The target is a predicted RNA-binding protein from Acidobacteriota that contains a PUA-like domain.

Target sequence: MPYLLKSEPDKYSYDDLLRDGETTWDGIKNNQALIYLRNMKKGEKLVIYHSNVGKAAIGTASVVSNGTDPDDPKTPIVRIKPGKRLKREKTLDDLRNSPLFTDSLLFRQFRLSVVPITDEQYDWLVHG

Starting nanobody, numbered sequentially along the chain: EVQLVESGGGLVQAGGSLRLSCVASGITRLSPLMAWYRQPPGNERDWVATIFNSDTDYADSVKGRFTVSRDNAKNTLYLQMNSLEPEDTATYYCWDLKYQIWGQGTLVTVSS

Backbone model:
Amino acid sequence: MPYLLKSEPDKYSYDDLLRDGETTWDGIKNNQALIYLRNMKKGEKLVIYHSNVGKAAIGTASVVSNGTDPDDPKTPIVRIKPGKRLKREKTLDDLRNSPLFTDSLLFRQFRLSVVPITDEQYDWLVHG
Amino acid sequence: EVQLVESGGGLVQAGGSLRLSCVASGITRLSPLMAWYRQPPGNERDWVATIFNSDTDYADSVKGRFTVSRDNAKNTLYLQMNSLEPEDTATYYCWDLKYQIWGQGTLVTVSS
Repeated sequence: MPYLLKSEPDKYSYDDLLRDGETTWDGIKNNQALIYLRNMKKGEKLVIYHSNVGKAAIGTASVVSNGTDPDDPKTPIVRIKPGKRLKREKTLDDLRNSPLFTDSLLFRQFRLSVVPITDEQYDWLVHG
Repeated sequence: EVQLVESGGGLVQAGGSLRLSCVASGITRLSPLMAWYRQPPGNERDWVATIFNSDTDYADSVKGRFTVSRDNAKNTLYLQMNSLEPEDTATYYCWDLKYQIWGQGTLVTVSS
């Protein structure tokens, strides 16, 4: 199952991820988002979405590993690596106008920073 | 065609219990990620509970009273509702991420 990850570009942009080559996706406190993080599997497909400023899906990523801190087992340690920038960024308005996103969790719980998406939604973000 | 059908709603006294069922048809197994929502009369649909594999989470208003579970052999999602309150009166909907579909809903009315 693919996921969309929101990040504020002033804090951690897709360029930062490309420069780093791999990072731990941390700072998540919302319980639903933590459930989604814990259920990520190695190799699962990700889309990085810039929130707050320049609201758009920017590029792909993938899950490198998912583990637990033995001292805090409810908090996952998820490492991700970048894929490629999208050939065409998909803005928030693009998503609002797409019939694929009409009943999307992205809009029903728009404060959620880790968002499960369908294979069709992922494909449209990447190739559409 | 994939369909979700909720059942188990009805009229119940405050403090009572109900168990809702959501049966999925047109698929061989339930999606890993499913949820319950509810729509009080004249209001928006509110999130109630989520299940993702073995993980669950609940809205604060229902924590400790409601339990979401599933039976994959029966393609059925459940919502056990205990200690019901009049504020729980709503139409309850199950939701499936993979197909992005809702059931038609089951009405729960809690009388004081």

All structures and statements about binding below come from computation, not experiment.

Asp55 to Trp, in the binder's CDR2, is expected to lower affinity for the target sharply. The aspartate packs against target Ile35, forms a salt bridge with Arg38 and hydrogen-bonds to Asn39. Tryptophan lies against Ile35 and Arg38 but makes neither polar interaction, which suggests that bulk cannot replace them. The starting design remains the incumbent, the best design so far.

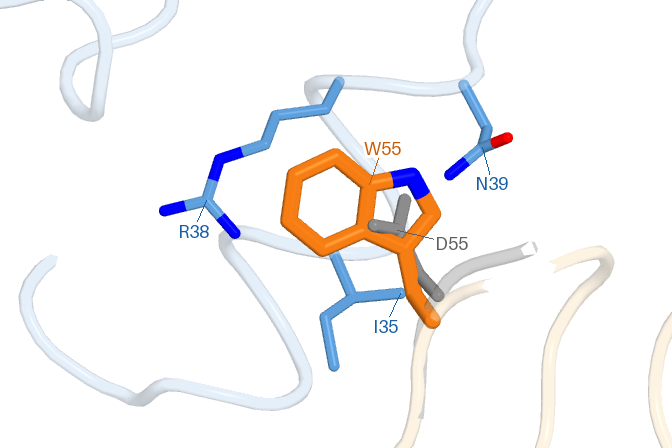
Asp55 to Trp beside target Ile35, Arg38 and Asn39, with the old side chain gray, the new one orange and target residues blue. Each close-up shows one of several predicted models, with close polar atoms joined by dashes; the text counts only contacts that most of the models share.

Following Thr50 to Arg, also in CDR2, the modelled complex is far less stable. Threonine only grazes target Gln32 and Tyr36, and with arginine the binder finds no reliable placement. A long, charged side chain may not fit here, though there are no new contacts to confirm this.

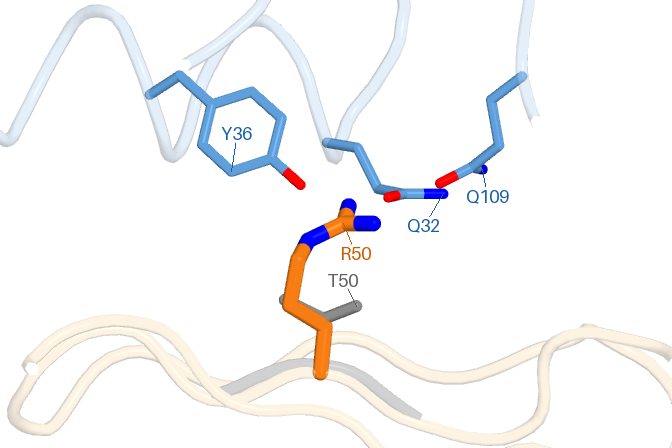
Thr50 to Arg, overlaid on the earlier design's pose, with target Gln32, Tyr36 and Gln109.

The Asn53 to Arg variant, altered in CDR2, shows improved predicted binding. The asparagine's hydrogen bond to target Asn39 is lost, and the arginine sits near the like charge of Lys41, so local contacts do not explain the gain. It may arise in the binder's framework, where Tyr37 now hydrogen-bonds to target Gln32 and packs against Gln109, and Trp47 meets target Asn31. This variant becomes the incumbent.

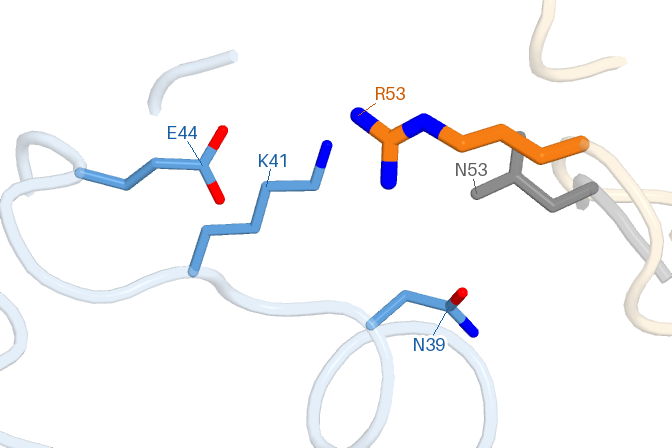
Asn53 to Arg with target Asn39, Lys41 and Glu44.

With Leu33 to Met in CDR1, the binder is predicted to hold the target less firmly. Both side chains contact target Met1, Tyr36 and Pro116, but binder Phe52 loses its packing against Tyr36 in the variant. Branched leucine may support this hydrophobic cluster better than flexible methionine does, and it is retained.

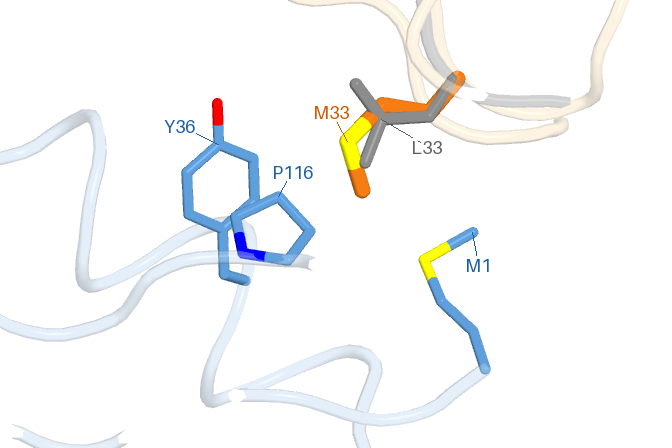
Leu33 to Met with target Met1, Tyr36 and Pro116.

Thr50 to Lys is expected to lower affinity greatly. In the incumbent, the threonine rests against target Ile35, whereas the lysine variant has no dependable binding mode. Together with the arginine result, this suggests that the site beside that hydrophobic helix residue cannot accommodate a long, positive side chain.

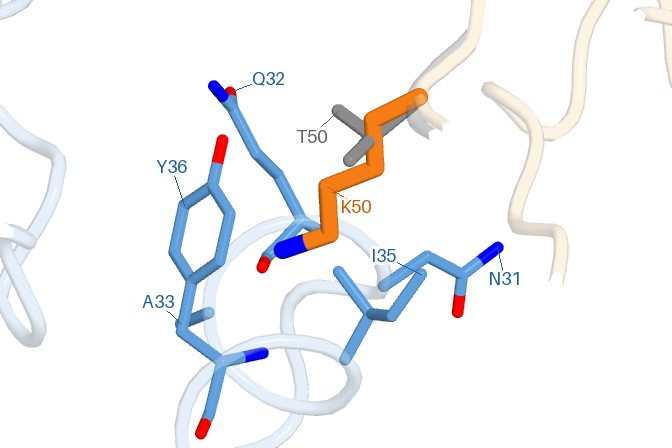
Thr50 to Lys, overlaid on the earlier design's pose, with target Gln32, Ile35 and Tyr36.

Following Asp57 to Gln in CDR2, the predicted complex is less stable. In the incumbent, the aspartate packs against target Asn31 and Ile35 and pairs with Arg38. Glutamine keeps the packing but loses the salt bridge, apparently gaining nothing in return for its extra length. The substitution is dropped.

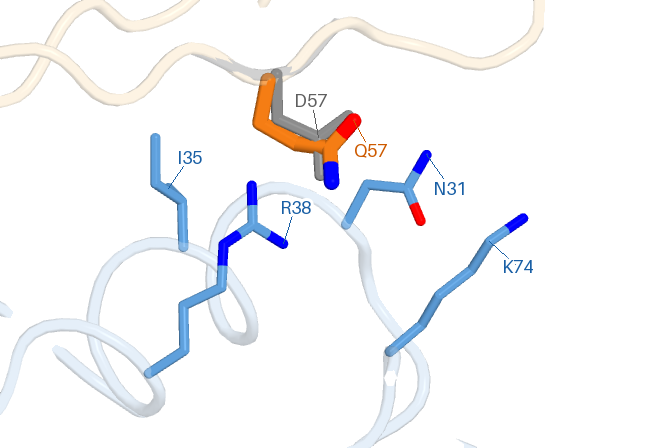
Asp57 to Gln with target Asn31, Ile35 and Arg38.

The Asp55 to Leu variant shows greatly reduced binding in the prediction, and its position on the target is uncertain. Leucine might suit target Ile35, but it cannot reproduce the aspartate's bonds to Arg38 and Asn39. As with tryptophan, a hydrophobic side chain seems a poor exchange for them.

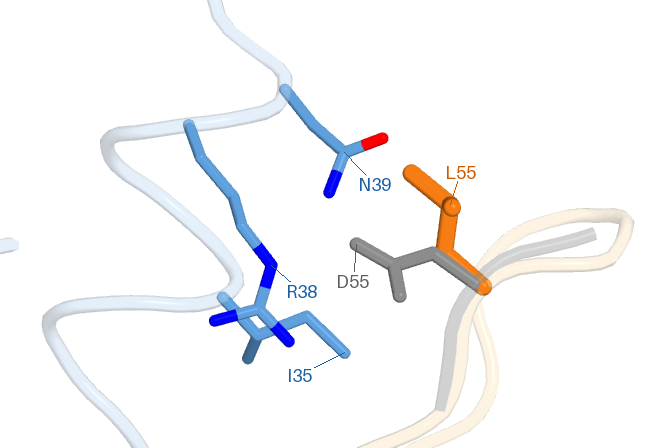
Asp55 to Leu, overlaid on the earlier design's pose, with target Ile35, Arg38 and Asn39.

With Asp55 to Arg, the modelled binder holds the target far less firmly, again without a credible docked arrangement. The substitution reverses the charge that paired with target Arg38, plausibly turning attraction into repulsion. Asp55 stays.

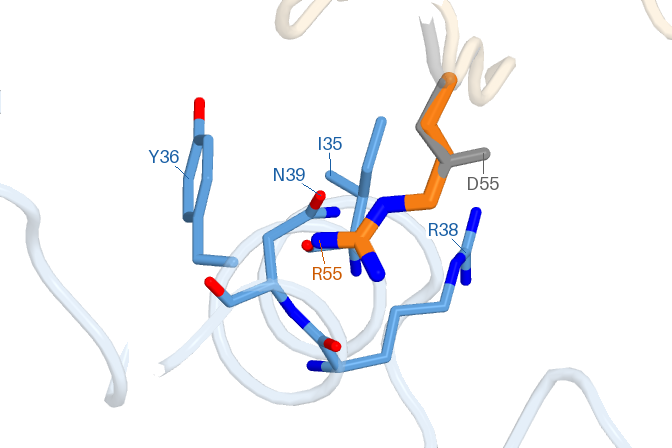
Asp55 to Arg, overlaid on the earlier design's pose, with target Ile35, Arg38 and Asn39.

Asp57 to Ala is expected to raise affinity. Alanine gives up the salt bridge to target Arg38 and the contact with Asn31, keeping only the packing against Ile35. Glutamine also lacked the bridge yet fared worse than aspartate, so side-chain character may matter more than charge pairing here. A small nonpolar group could sit against Ile35 without the cost of stripping water from a polar one. The new incumbent carries Arg53 and Ala57.

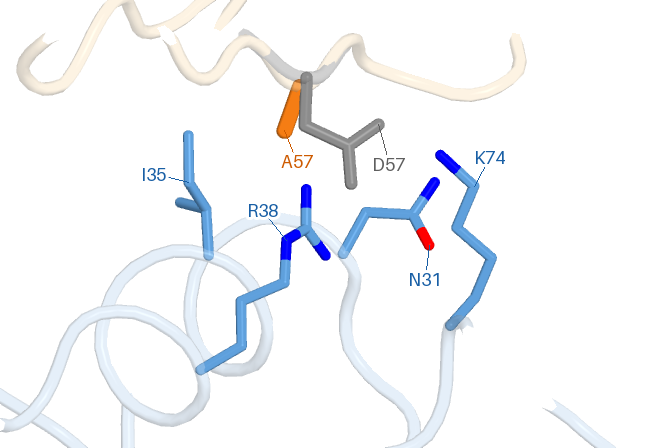
Asp57 to Ala with target Asn31, Ile35 and Arg38.

Following Gln100 to Leu in CDR3, the computed complex is about equally stable. Both residues pack against target Thr118, but only glutamine hydrogen-bonds to Gln121. That bond appears to contribute little, or the added hydrophobicity offsets its loss. The incumbent keeps Gln100.

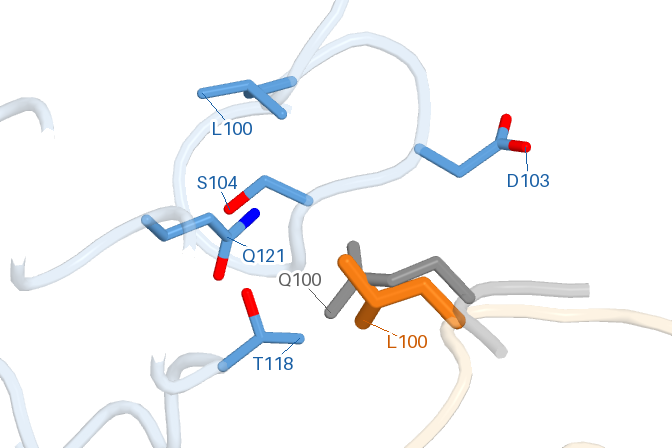
Gln100 to Leu in the binder, with target Thr118 and Gln121.

The Leu97 to Phe variant, another CDR3 change, shows improved predicted binding. Leucine contacts target Met1 and Pro116, and the larger ring extends this to Ile117 and Thr118. Binder Arg53 also gains a hydrogen bond to target Asn39, so the benefit cannot be assigned to the ring's packing alone. Phe97 joins Arg53 and Ala57 in the incumbent.

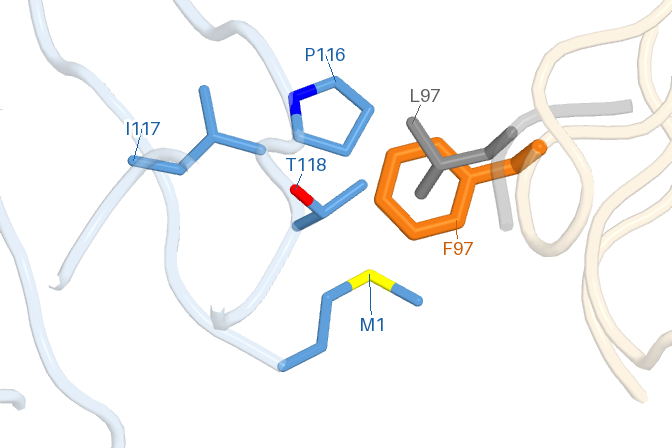
Leu97 to Phe with target Met1, Pro116, Ile117 and Thr118.

With Phe97 to Ser, the binder is predicted to hold the target about as firmly. Serine gives up the ring's packing and merely brushes target Met1 and Thr118. Meanwhile, binder Gln100 hydrogen-bonds to the backbone of target Pro116, and binder Trp102 packs against target Leu105. These neighbouring adjustments may compensate, but the variant does not displace the incumbent.

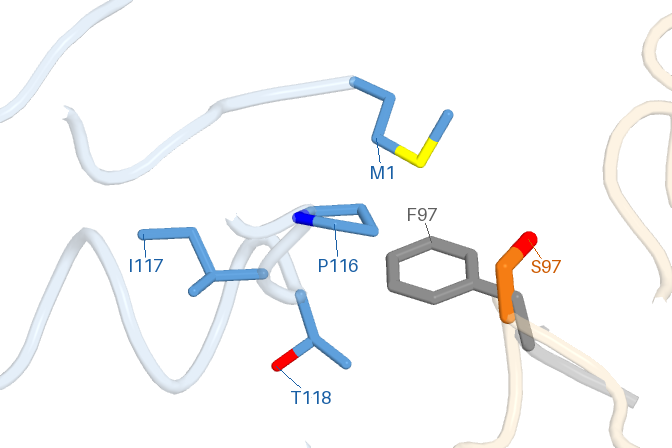
Phe97 to Ser with target Met1, Pro116, Ile117 and Thr118.

Phe97 to Asn is expected to leave affinity essentially intact. Of the ring's target partners, asparagine keeps only Pro116. Binder Asp55 gains packing against target Arg38 and binder Gln100 bonds to target Gln121, while Arg53 loses a hydrogen bond to target Asn39. Since both small polar residues roughly match phenylalanine, an aromatic ring seems unnecessary here, and the contacts do not fully explain why leucine fared less well. Phe97 is kept.

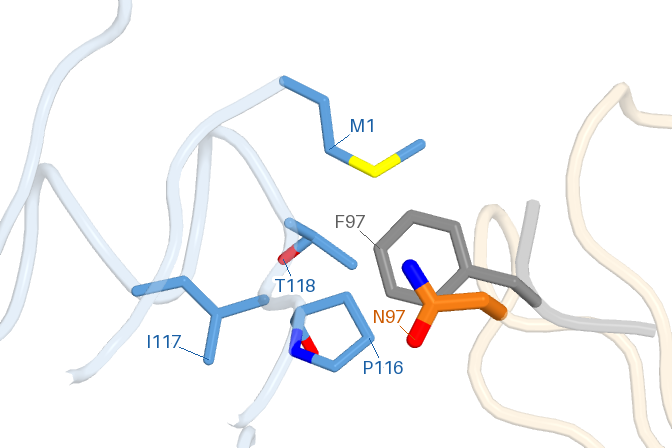
Phe97 to Asn with target Met1, Pro116, Ile117 and Thr118.

Following Phe52 to Asp in CDR2, the modelled complex is about as stable as before. Phenylalanine spans target Met1, Ile35, Tyr36 and Asn39, whereas aspartate touches only Asn39. Binder Leu33 also loses target Met1, and Arg53 loses its bonds to target Asn39. Possibly offsetting this, binder Thr50 now packs against and hydrogen-bonds to target Tyr36, and binder Trp95 reaches target Asp103. The incumbent is unchanged.

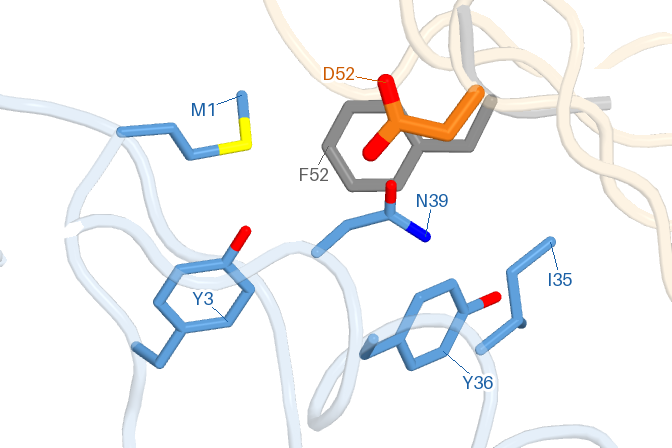
Phe52 to Asp with target Met1, Ile35, Tyr36 and Asn39.

The Asp55 to Asn variant shows reduced predicted binding and is set aside. Asparagine has nearly the same shape and still packs against target Ile35, but both the salt bridge to Arg38 and the hydrogen bond to Asn39 disappear. This conservative substitution is the clearest indication that the negative charge itself matters.

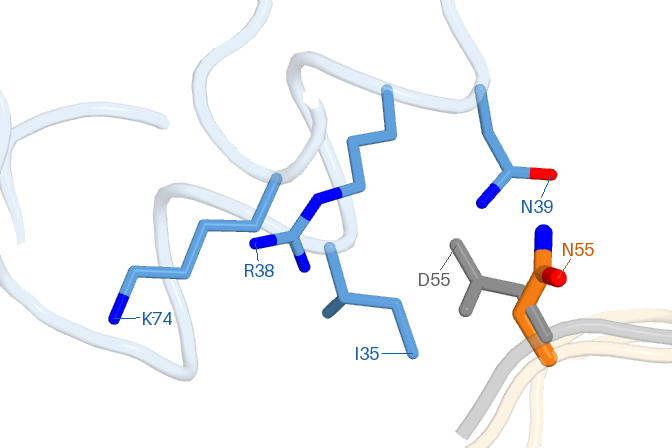
Asp55 to Asn with target Ile35, Arg38 and Asn39.

With Phe52 to Leu, the binder is expected to hold the target roughly as firmly. Leucine retains target Ile35 and Asn39 but not Met1 or Tyr36, and binder Arg53 again loses its bonds to Asn39. No new contact accounts for the tolerance, so the ring may contribute less than its reach implies. Phe52 remains.

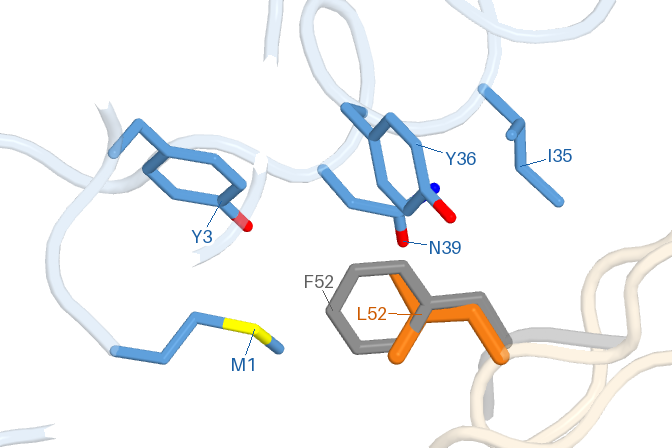
Phe52 to Leu with target Met1, Ile35, Tyr36 and Asn39.

Arg53 to Leu is expected to lower affinity. In the incumbent, arginine hydrogen-bonds to target Asn39, including its backbone, despite the nearby Lys41. Leucine makes no persistent contact with the target. A long polar side chain probably suits this site, although the Phe52 variants show that these particular bonds can be lost without a predicted penalty. Arg53 is retained.

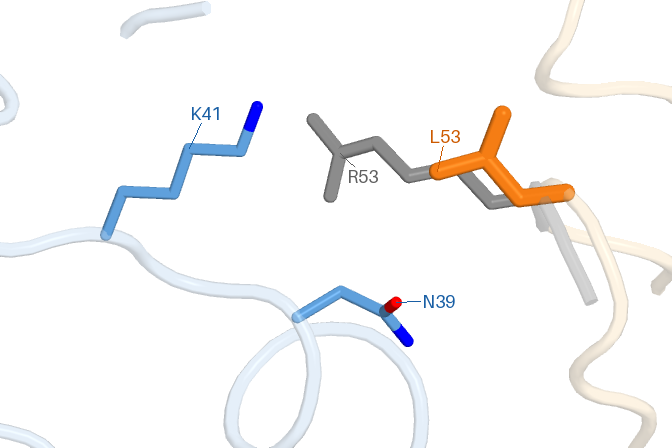
Arg53 to Leu with target Asn39 and Lys41.

The best design overall combines Asn53 to Arg, Asp57 to Ala and Leu97 to Phe. It is predicted to bind far better than the starting nanobody, through a confidently modelled interface.

Final sequence: EVQLVESGGGLVQAGGSLRLSCVASGITRLSPLMAWYRQPPGNERDWVATIFRSDTAYADSVKGRFTVSRDNAKNTLYLQMNSLEPEDTATYYCWDFKYQIWGQGTLVTVSS

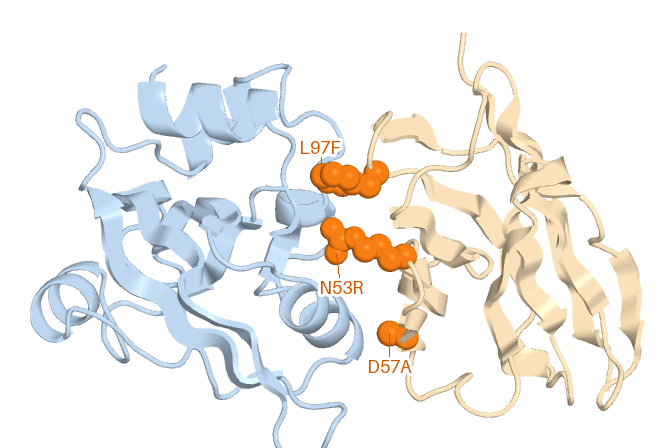
The final complex, with the target pale blue, the binder pale orange and the side chains that differ from the start shown as orange spheres.

The predictions favor a binder whose CDR2 fits closely against the target helix bearing Ile35, Arg38 and Asn39. The firmest preference is for aspartate at binder position 55, paired with Arg38, since neutral, hydrophobic and positive replacements all fare worse. Nearby, they favor a compact threonine at 50, a small nonpolar alanine at 57, and arginine over asparagine or leucine at 53. Long positive side chains at 50 and glutamine at 57 are best avoided.

Over target Met1, Tyr36 and Pro116, leucine is preferred to methionine at binder position 33. Phenylalanine improves on leucine at 97, but serine and asparagine do about as well as the ring, and positions 52 and 100 also tolerate the substitutions tried. The modelled interface further draws on binder Tyr37, Trp47, Tyr58 and Asp60 around target Asn31 and Gln32, and on binder Trp95 and Trp102 against target Leu105 and Arg108, although their individual contributions remain untested.